# Mutating a minibinder against an Abi-like protein

Our target is an Abi-like protein from Bacteroidales, possibly a single domain of it: MKYKDYEAAFSQARLSRYLNACAGDKNKALILYRYNLKLCQKFYGVLGLFEVVFRNAVNEHYKRHFGDEDWIRTQIHAGGMLESSPQVSDVTRYISKLSDAGKYTHDRLVSSVSFGFWTYLFNKQPFRKGGQSLLAIFPHKTKGLGQRAIYNELMEIKSFRNRIAHHEPICFDMDGNKDVEFAQSNYNQILKYVGFLGYNKNELFYGLDVLPDRTIQKIRDL

We start from this 66-residue minibinder: DEVEEAVMKYLKETDDPEEIARKLIKKFKKEGVIDLLYALYILFQFLDPEDRNIAEDVIEDAILSM

The two are predicted to dock like this:
């Protein structure tokens, strides 16, 4: 009874998207559904590691730039680099909770703030107030690639990451047809920024058993 | 559970992931696709990544031929 009830428990409406994309072929639909879950699972690992090395690069840059080991708390006040951040209230709340518990450290704050906090630092206002220096974290970036293009590309990665975190499928286009190119394009973008930071996929993802590459190809060929 | 018992039996009989997959296909092809996908889920708990890919390809090919 356990496995046959999964279909009912996970909603027939969710499975119908896969059935429609497979032209009513139930066997293909079940395989596509399984591969979408596997793909999301693999991207969760890839994105998690990318987020850690990306935020650490930003954090170390601003520690050096400001000469301040606790720069987030310093820059969140009026006139600081972070005063206009959409996450100001969340960051302030994290600082207060950690401080009230007697547990505040800069490192605990760094690990508490969202991926969106770090990507927002590439927007025009905080980038300018940060001395227009943040692109230095990408020693291997494409020459001529500027702040606006980098911000937009990081926002695309953030949007993709949020879709996976909200359990949205990543194997369909806007019309509901099978389309793995959205996932492929975001994977290529993540790998590009891994390279910009000075890593390659083998160096960063060594601890992951399986990367998205095979699953993307299996979906494409299905 | 009949699927779990079969997977555990075949894992004891051989180390060859293709042979395990083919035995599972022979036993469960008439029962339907969901039993084979569940067998893959169980197998993945015991197989290394290379062997997982082999068993998956064999079982997937059988499912797509059904």
């Amino acid at each position: 009874m356990k496995y046959k009830d999964y279909e009912a428990a996970f909603s027939q409406a969710r499975l119908s998207r896969y059935l429609n994309a497979c032209a009513g072929d139930k066997n293909k639909a079940l395989i596509l559904y399984r591969y979408n879950l596997k793909l999301c699972q693999k991207f969760y690992g890839v994105l998690g590691l990318f987020e850690v090395v990306f935020r650490n690069a930003v954090n170390e840059h601003y520690k050096r730039h400001f000469g301040d080991e606790d720069w987030i708390r310093t820059q969140i006040h009026a006139g600081g680099m972070l005063e206009s951040s959409p996450q100001v209230s969340d960051v302030t709340r994290y600082i207060s909770k950690l401080s009230d518990a007697g547990k505040y450290t800069h490192d605990r704050l760094v690990s508490s703030v969202s991926f969106g906090f770090w990507t927002y630092l590439f927007n025009k206002q905080p980038f300018r107030k940060g001395g227009q220096s943040l692109l230095a974290i990408f020693p291997h970036k494409t020459k001529g690639l500027g702040q606006r293009a980098i911000y937009n590309e990081l926002m695309e990665i953030k949007s993709f990451r949020n879709r996976i975190a909200h359990h949205e499928p990543i194997c369909f286009d806007m019309d509901g047809n099978k389309d793995v190119e959205f996932a492929q394009s975001n994977y290529n973008q993540i790998l590009k920024y891994v390279g910009f930071l000075g890593y390659n996929k083998n160096e960063l993802f060594y601890g992951l058993d399986v990367l998205p590459d095979r699953t993307i190809q299996k979906i494409r060929d299905l | 559970d009949e699927v779990e018992e079969a997977v555990m039996k075949y894992l004891k009989e051989t180390d060859d992931p293709e042979e395990i997959a083919r035995k599972l296909i022979k036993k469960f092809k008439k029962e339907g696709v969901i039993d084979l996908l569940y067998a893959l889920y169980i197998l993945f708990q015991f197989l290394d990544p290379e062997d997982r890919n082999i068993a998956e390809d064999v079982i997937e090919d059988a499912i797509l031929s059904m």

The site is mostly helical. Binder helix 3 lies against the target's Tyr3 and Leu30, while helix 4 covers the target's Ile31 and meets its basic residues Arg34, Lys38, Arg214 and Lys218. Every structure and outcome here is computed, not measured. Each trial mutates the best design so far, which we call the parent.

## Trial 1: Ile63Gln

Let's begin on helix 4, where binder Ile63 rests against target Asn27 and Ile31 and makes a backbone hydrogen bond to Asn27. With Ile63Gln, computed binding goes down sharply. The binder can't be placed reliably, so we have no new contacts to read, but a polar amide is probably a poor partner for target Ile31.

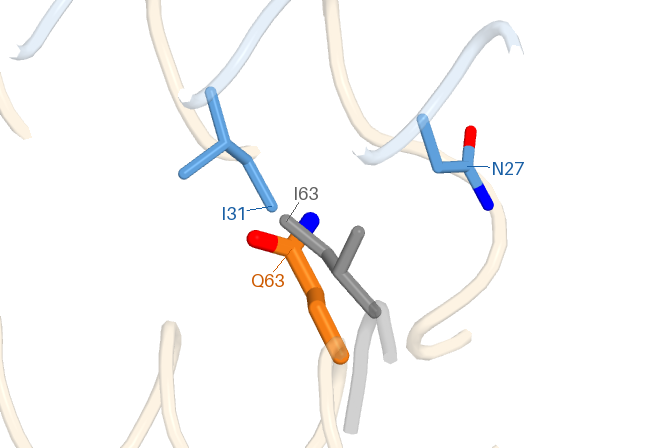
Ile63Gln beside target Asn27 and Ile31, with the old side chain gray, the new one orange and target residues blue. The close-ups each come from a single predicted structure, whose polar contacts are dashed; some don't hold up in repeat predictions, and the text doesn't count them.

## Trial 2: Ile34Asp and Asn53Glu

Binder Ile34 touches target Tyr3 and Leu30, and binder Asn53 hydrogen-bonds to target Arg214. When both become acidic, computed binding goes down, and the binder's position is uncertain. A charge in the nonpolar contact at position 34 may be costly, though we can't separate the two mutations.

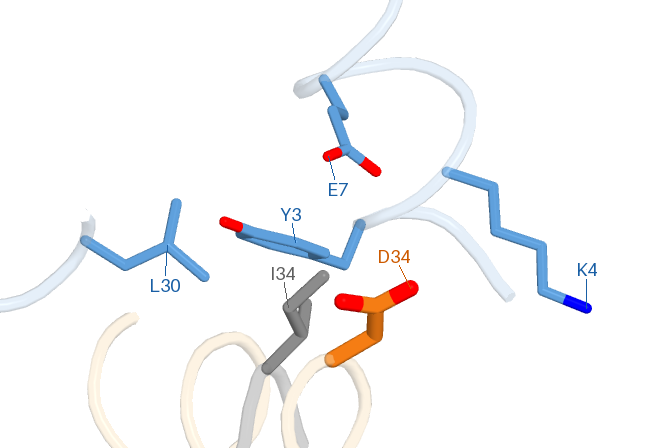
Ile34Asp with target Tyr3, Lys4, Glu7 and Leu30.

## Trial 3: Asn53Trp and Ile63Asn

Now tryptophan replaces the asparagine beside target Arg214, and asparagine replaces the isoleucine on target Asn27 and Ile31. Computed binding goes far down, with no trustworthy arrangement of the complex. A polar residue at position 63 is again a suspect, but the bulky tryptophan could contribute.

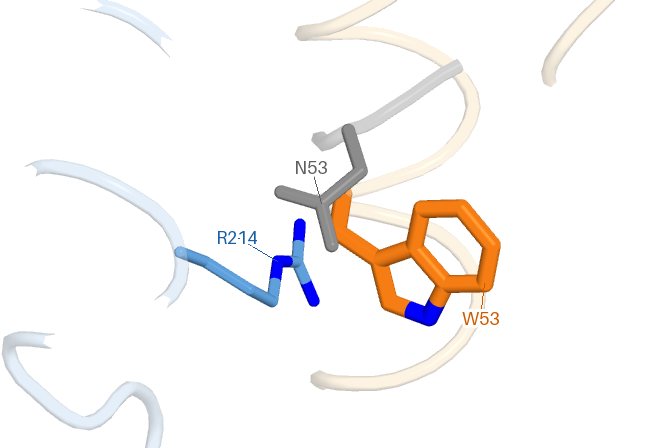
Asn53Trp next to target Arg214.

## Trial 4: Glu60Asp

Binder Glu60 lies against target Ile31 and Tyr35, hydrogen-bonds to that tyrosine and forms a salt bridge with target Lys218. Shortening it to aspartate leaves computed binding about level, so the starting design remains the parent.

Asp60 keeps the Ile31 contact and the hydrogen bond, and pairs with target Arg34 instead. One salt bridge may simply stand in for another.

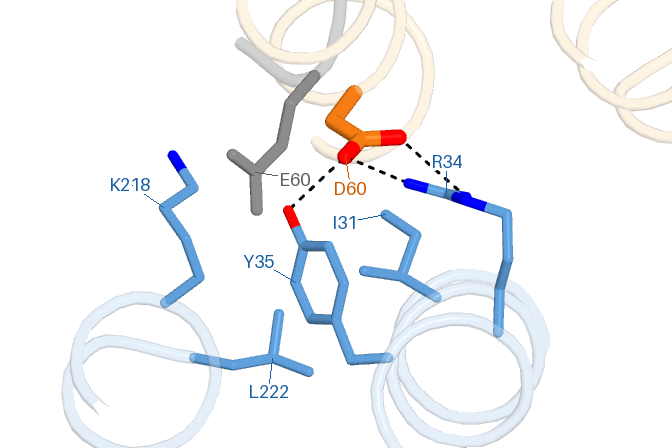
Glu60Asp among target Ile31, Arg34, Tyr35, Lys218 and Leu222.

## Trial 5: Glu56Gln

Binder Glu56 touches target Tyr35 and forms salt bridges with target Arg34, Lys38 and Arg214. Glu56Gln removes its charge. Computed binding hardly moves, and we keep the parent.

The glutamine hydrogen-bonds to Arg34 and Lys38, while helix 3 picks up contacts with target Met1 and Tyr6. Together these may offset the lost salt bridges.

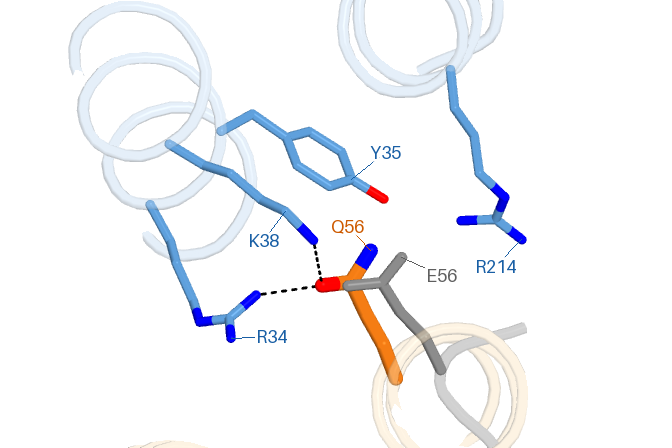
Glu56Gln with target Arg34, Tyr35, Lys38 and Arg214.

## Trial 6: Glu60Val

We return to the glutamate that meets target Ile31, Tyr35 and Lys218, and make it valine. Computed binding goes up sharply, and this variant becomes the parent.

Val60 keeps only the contact with Ile31. Elsewhere, binder Leu37 gains target Tyr6 and Phe10, and binder Tyr41 reaches target Met1. Since aspartate makes little difference here, the likely benefit is a nonpolar side chain against Ile31, where a carboxylate pays a price for shedding water.

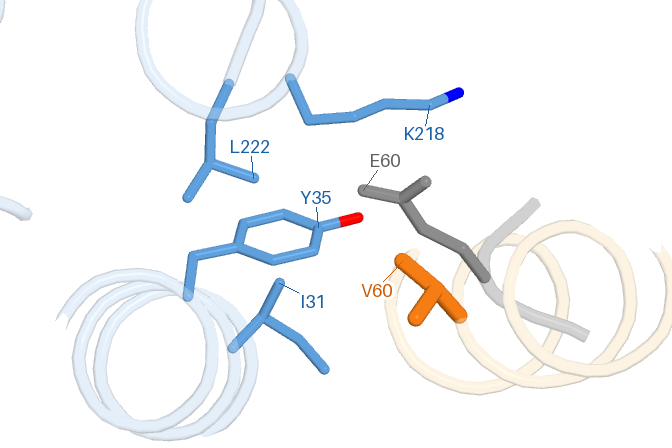
Glu60Val with target Ile31, Tyr35, Lys218 and Leu222.

## Trial 7: Leu40Phe

In this parent, binder Leu40 on helix 3 leans on target Arg34. Swapping in phenylalanine sends computed binding down. The ring finds no stable contact with the target, binder Ile34 loses target Leu30, and binder Tyr38 loses a hydrogen bond to the backbone of target Tyr3. In these surroundings, the larger side chain may disturb how helix 3 sits.

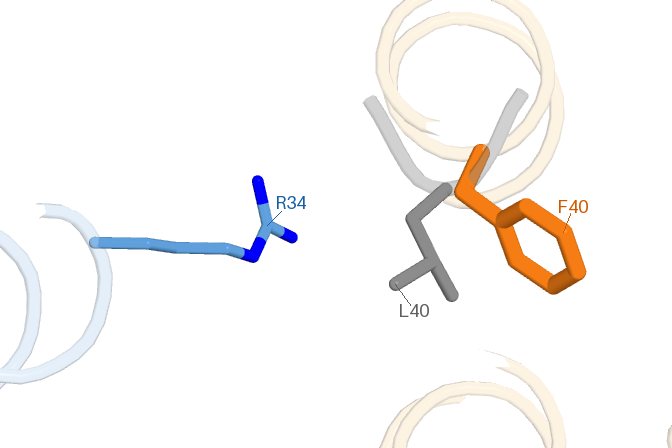
Leu40Phe beside target Arg34.

## Trial 8: Tyr38Trp

Binder Tyr38 hydrogen-bonds to the backbone of target Met1 and Tyr3 and lies against target Lys2, Tyr3 and Tyr6. With tryptophan there, computed binding is essentially unchanged, and the parent stays.

Trp38 touches all those residues without the hydrogen bonds. Its broader ring may make up for their loss.

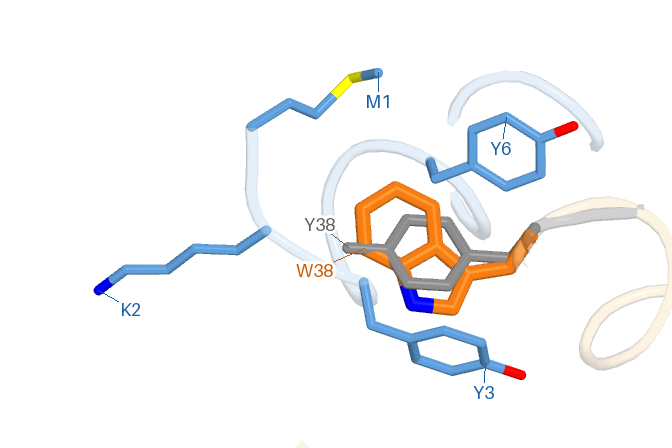
Tyr38Trp with target Met1, Lys2, Tyr3 and Tyr6.

## Trial 9: Ile34Ala

Binder Ile34 now nestles among target Tyr3, Glu7, Phe10 and Leu30. Trim it to alanine, and computed binding goes down. Ala34 only grazes Tyr3, and binder Leu37 loses target Phe10 as well. This largely nonpolar patch seems to need a side chain big enough to fill it.

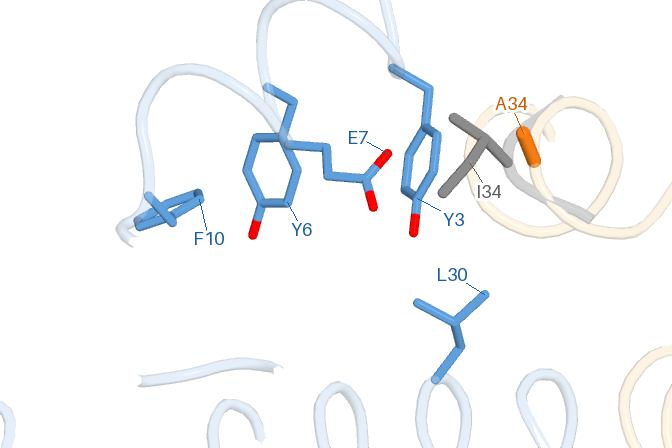
Ile34Ala among target Tyr3, Tyr6, Glu7, Phe10 and Leu30.

## Trial 10: Ile34Val and Glu56Phe

Here the same isoleucine becomes valine, while phenylalanine replaces the glutamate paired with target Arg34, Lys38 and Arg214. Computed binding goes down steeply, and no dependable pose emerges.

Unlike glutamine, phenylalanine offers those basic residues no ordinary hydrogen bonds, and valine may underfill its patch. Either or both could be responsible.

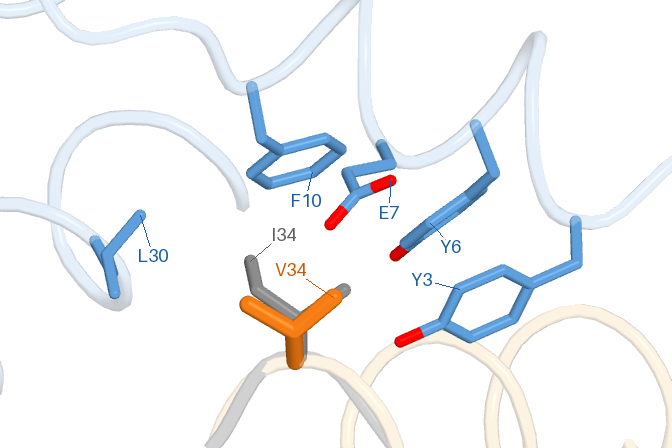
Ile34Val, laid onto the parent's pose, with target Tyr3, Tyr6, Glu7, Phe10 and Leu30.

## Trial 11: Asp35Ile and Tyr41Asp

On helix 3, binder Asp35 touches and hydrogen-bonds to target Tyr3, and binder Tyr41 rests on target Met1 and Tyr6. They become isoleucine and aspartate, respectively. Computed binding goes up, and both mutations join Glu60Val in the parent.

Ile35 lies against Tyr3. Asp41 hydrogen-bonds to Tyr6 and forms a salt bridge with target Arg34, while binder Ile34 also reaches Tyr6. Both new side chains look suited to their neighbors, so we can't credit either alone.

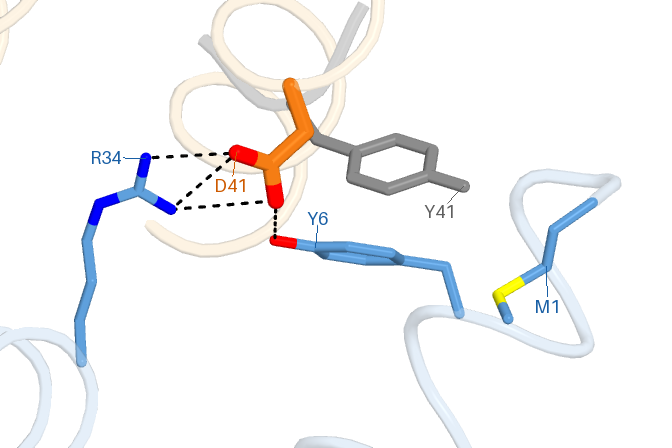
Tyr41Asp with target Met1, Tyr6 and Arg34.

## Trial 12: Phe44Glu

A turn further along, binder Phe44 only brushes target Arg34 and Lys38. With glutamate in its place, computed binding goes up, and we carry the mutation forward. Glu44 forms salt bridges with both residues, so the gain probably comes from matching their positive charge.

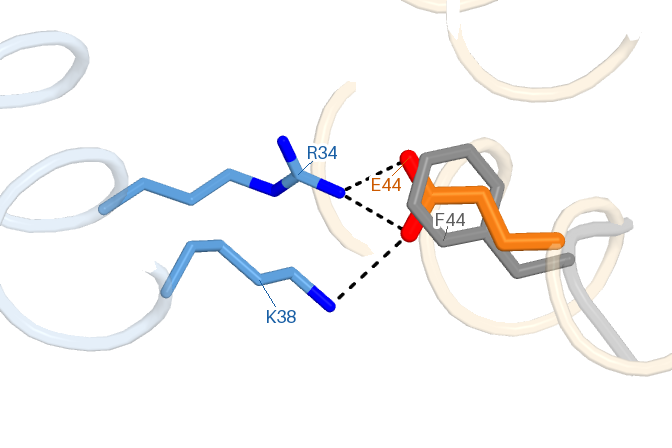
Phe44Glu beside target Arg34 and Lys38.

## Trial 13: Pro49Gln

Binder Pro49, on helix 4, touches Asp209 in a target loop. After Pro49Gln, computed binding holds steady, and the parent is unchanged. The glutamine touches target Val210 instead, apparently an even trade.

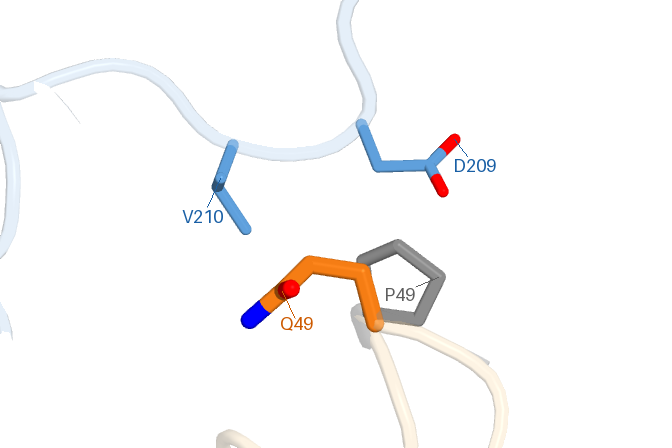
Pro49Gln with target Asp209 and Val210.

## Trial 14: Leu40Phe

Binder Leu40 still leans on target Arg34, and Leu40Phe now enters a parent carrying Ile35, Asp41 and Glu44. This time computed binding stays about the same, and we keep leucine.

The ring now holds the contact with Arg34, perhaps because the nearby binder acids steady that arginine. Notice that a mutation's effect can depend on its parent.

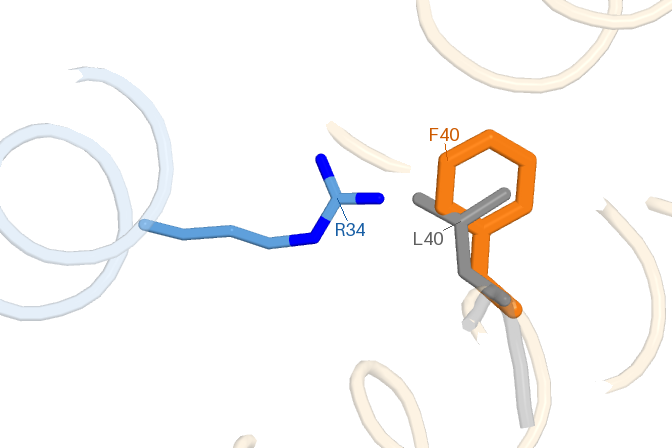
Leu40Phe and target Arg34.

## Trial 15: Pro49Asn

Asparagine replaces the binder proline that touches target Asp209. Computed binding shows no real change, so proline stays. Asn49 hydrogen-bonds to the backbone of Asp209 and touches target Val210. Taken with the glutamine result, this suggests a tolerant position.

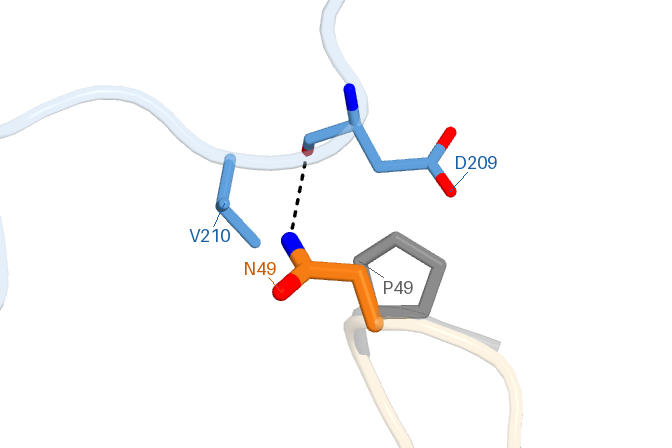
Pro49Asn with target Asp209 and Val210.

## What this target wants from a binder

The best design carries Asp35Ile, Tyr41Asp, Phe44Glu and Glu60Val: DEVEEAVMKYLKETDDPEEIARKLIKKFKKEGVIILLYALDILEQFLDPEDRNIAEDVIVDAILSM

Its computed binding is far above that of the start, and its interface is predicted with confidence.

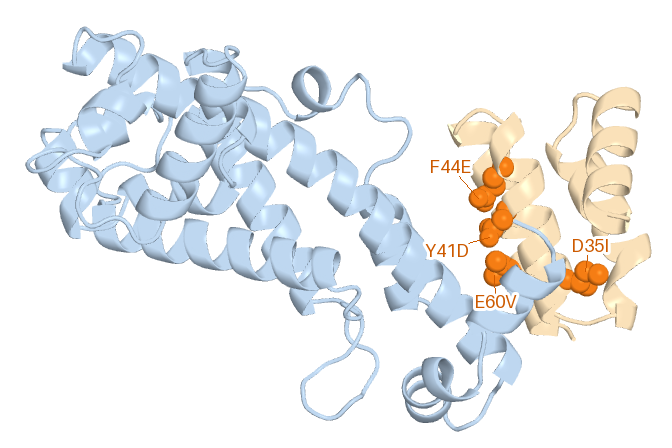
The whole final complex, with the target pale blue, the binder pale orange and side chains that differ from the start as orange spheres.

So what do the predictions favor? On helix 4, they favor nonpolar side chains over target Ile31, namely binder Val60 and Ile63, with Leu64 alongside. On helix 3, they favor a sizable hydrophobic residue at position 34 against target Tyr3, Tyr6 and Phe10, and accept either tyrosine or tryptophan at 38.

Facing target Arg34 and Lys38, they favor acids: binder Glu44, and Asp41, which is tested only together with Ile35. Binder position 56 accepts glutamate or glutamine in the starting design, and position 49 tolerates either amide.

The predictions argue against a polar residue at binder position 63, an acid at 60 and alanine at 34. Phenylalanine is at best neutral at 40, and is suspect at 56, although it is never tested there alone.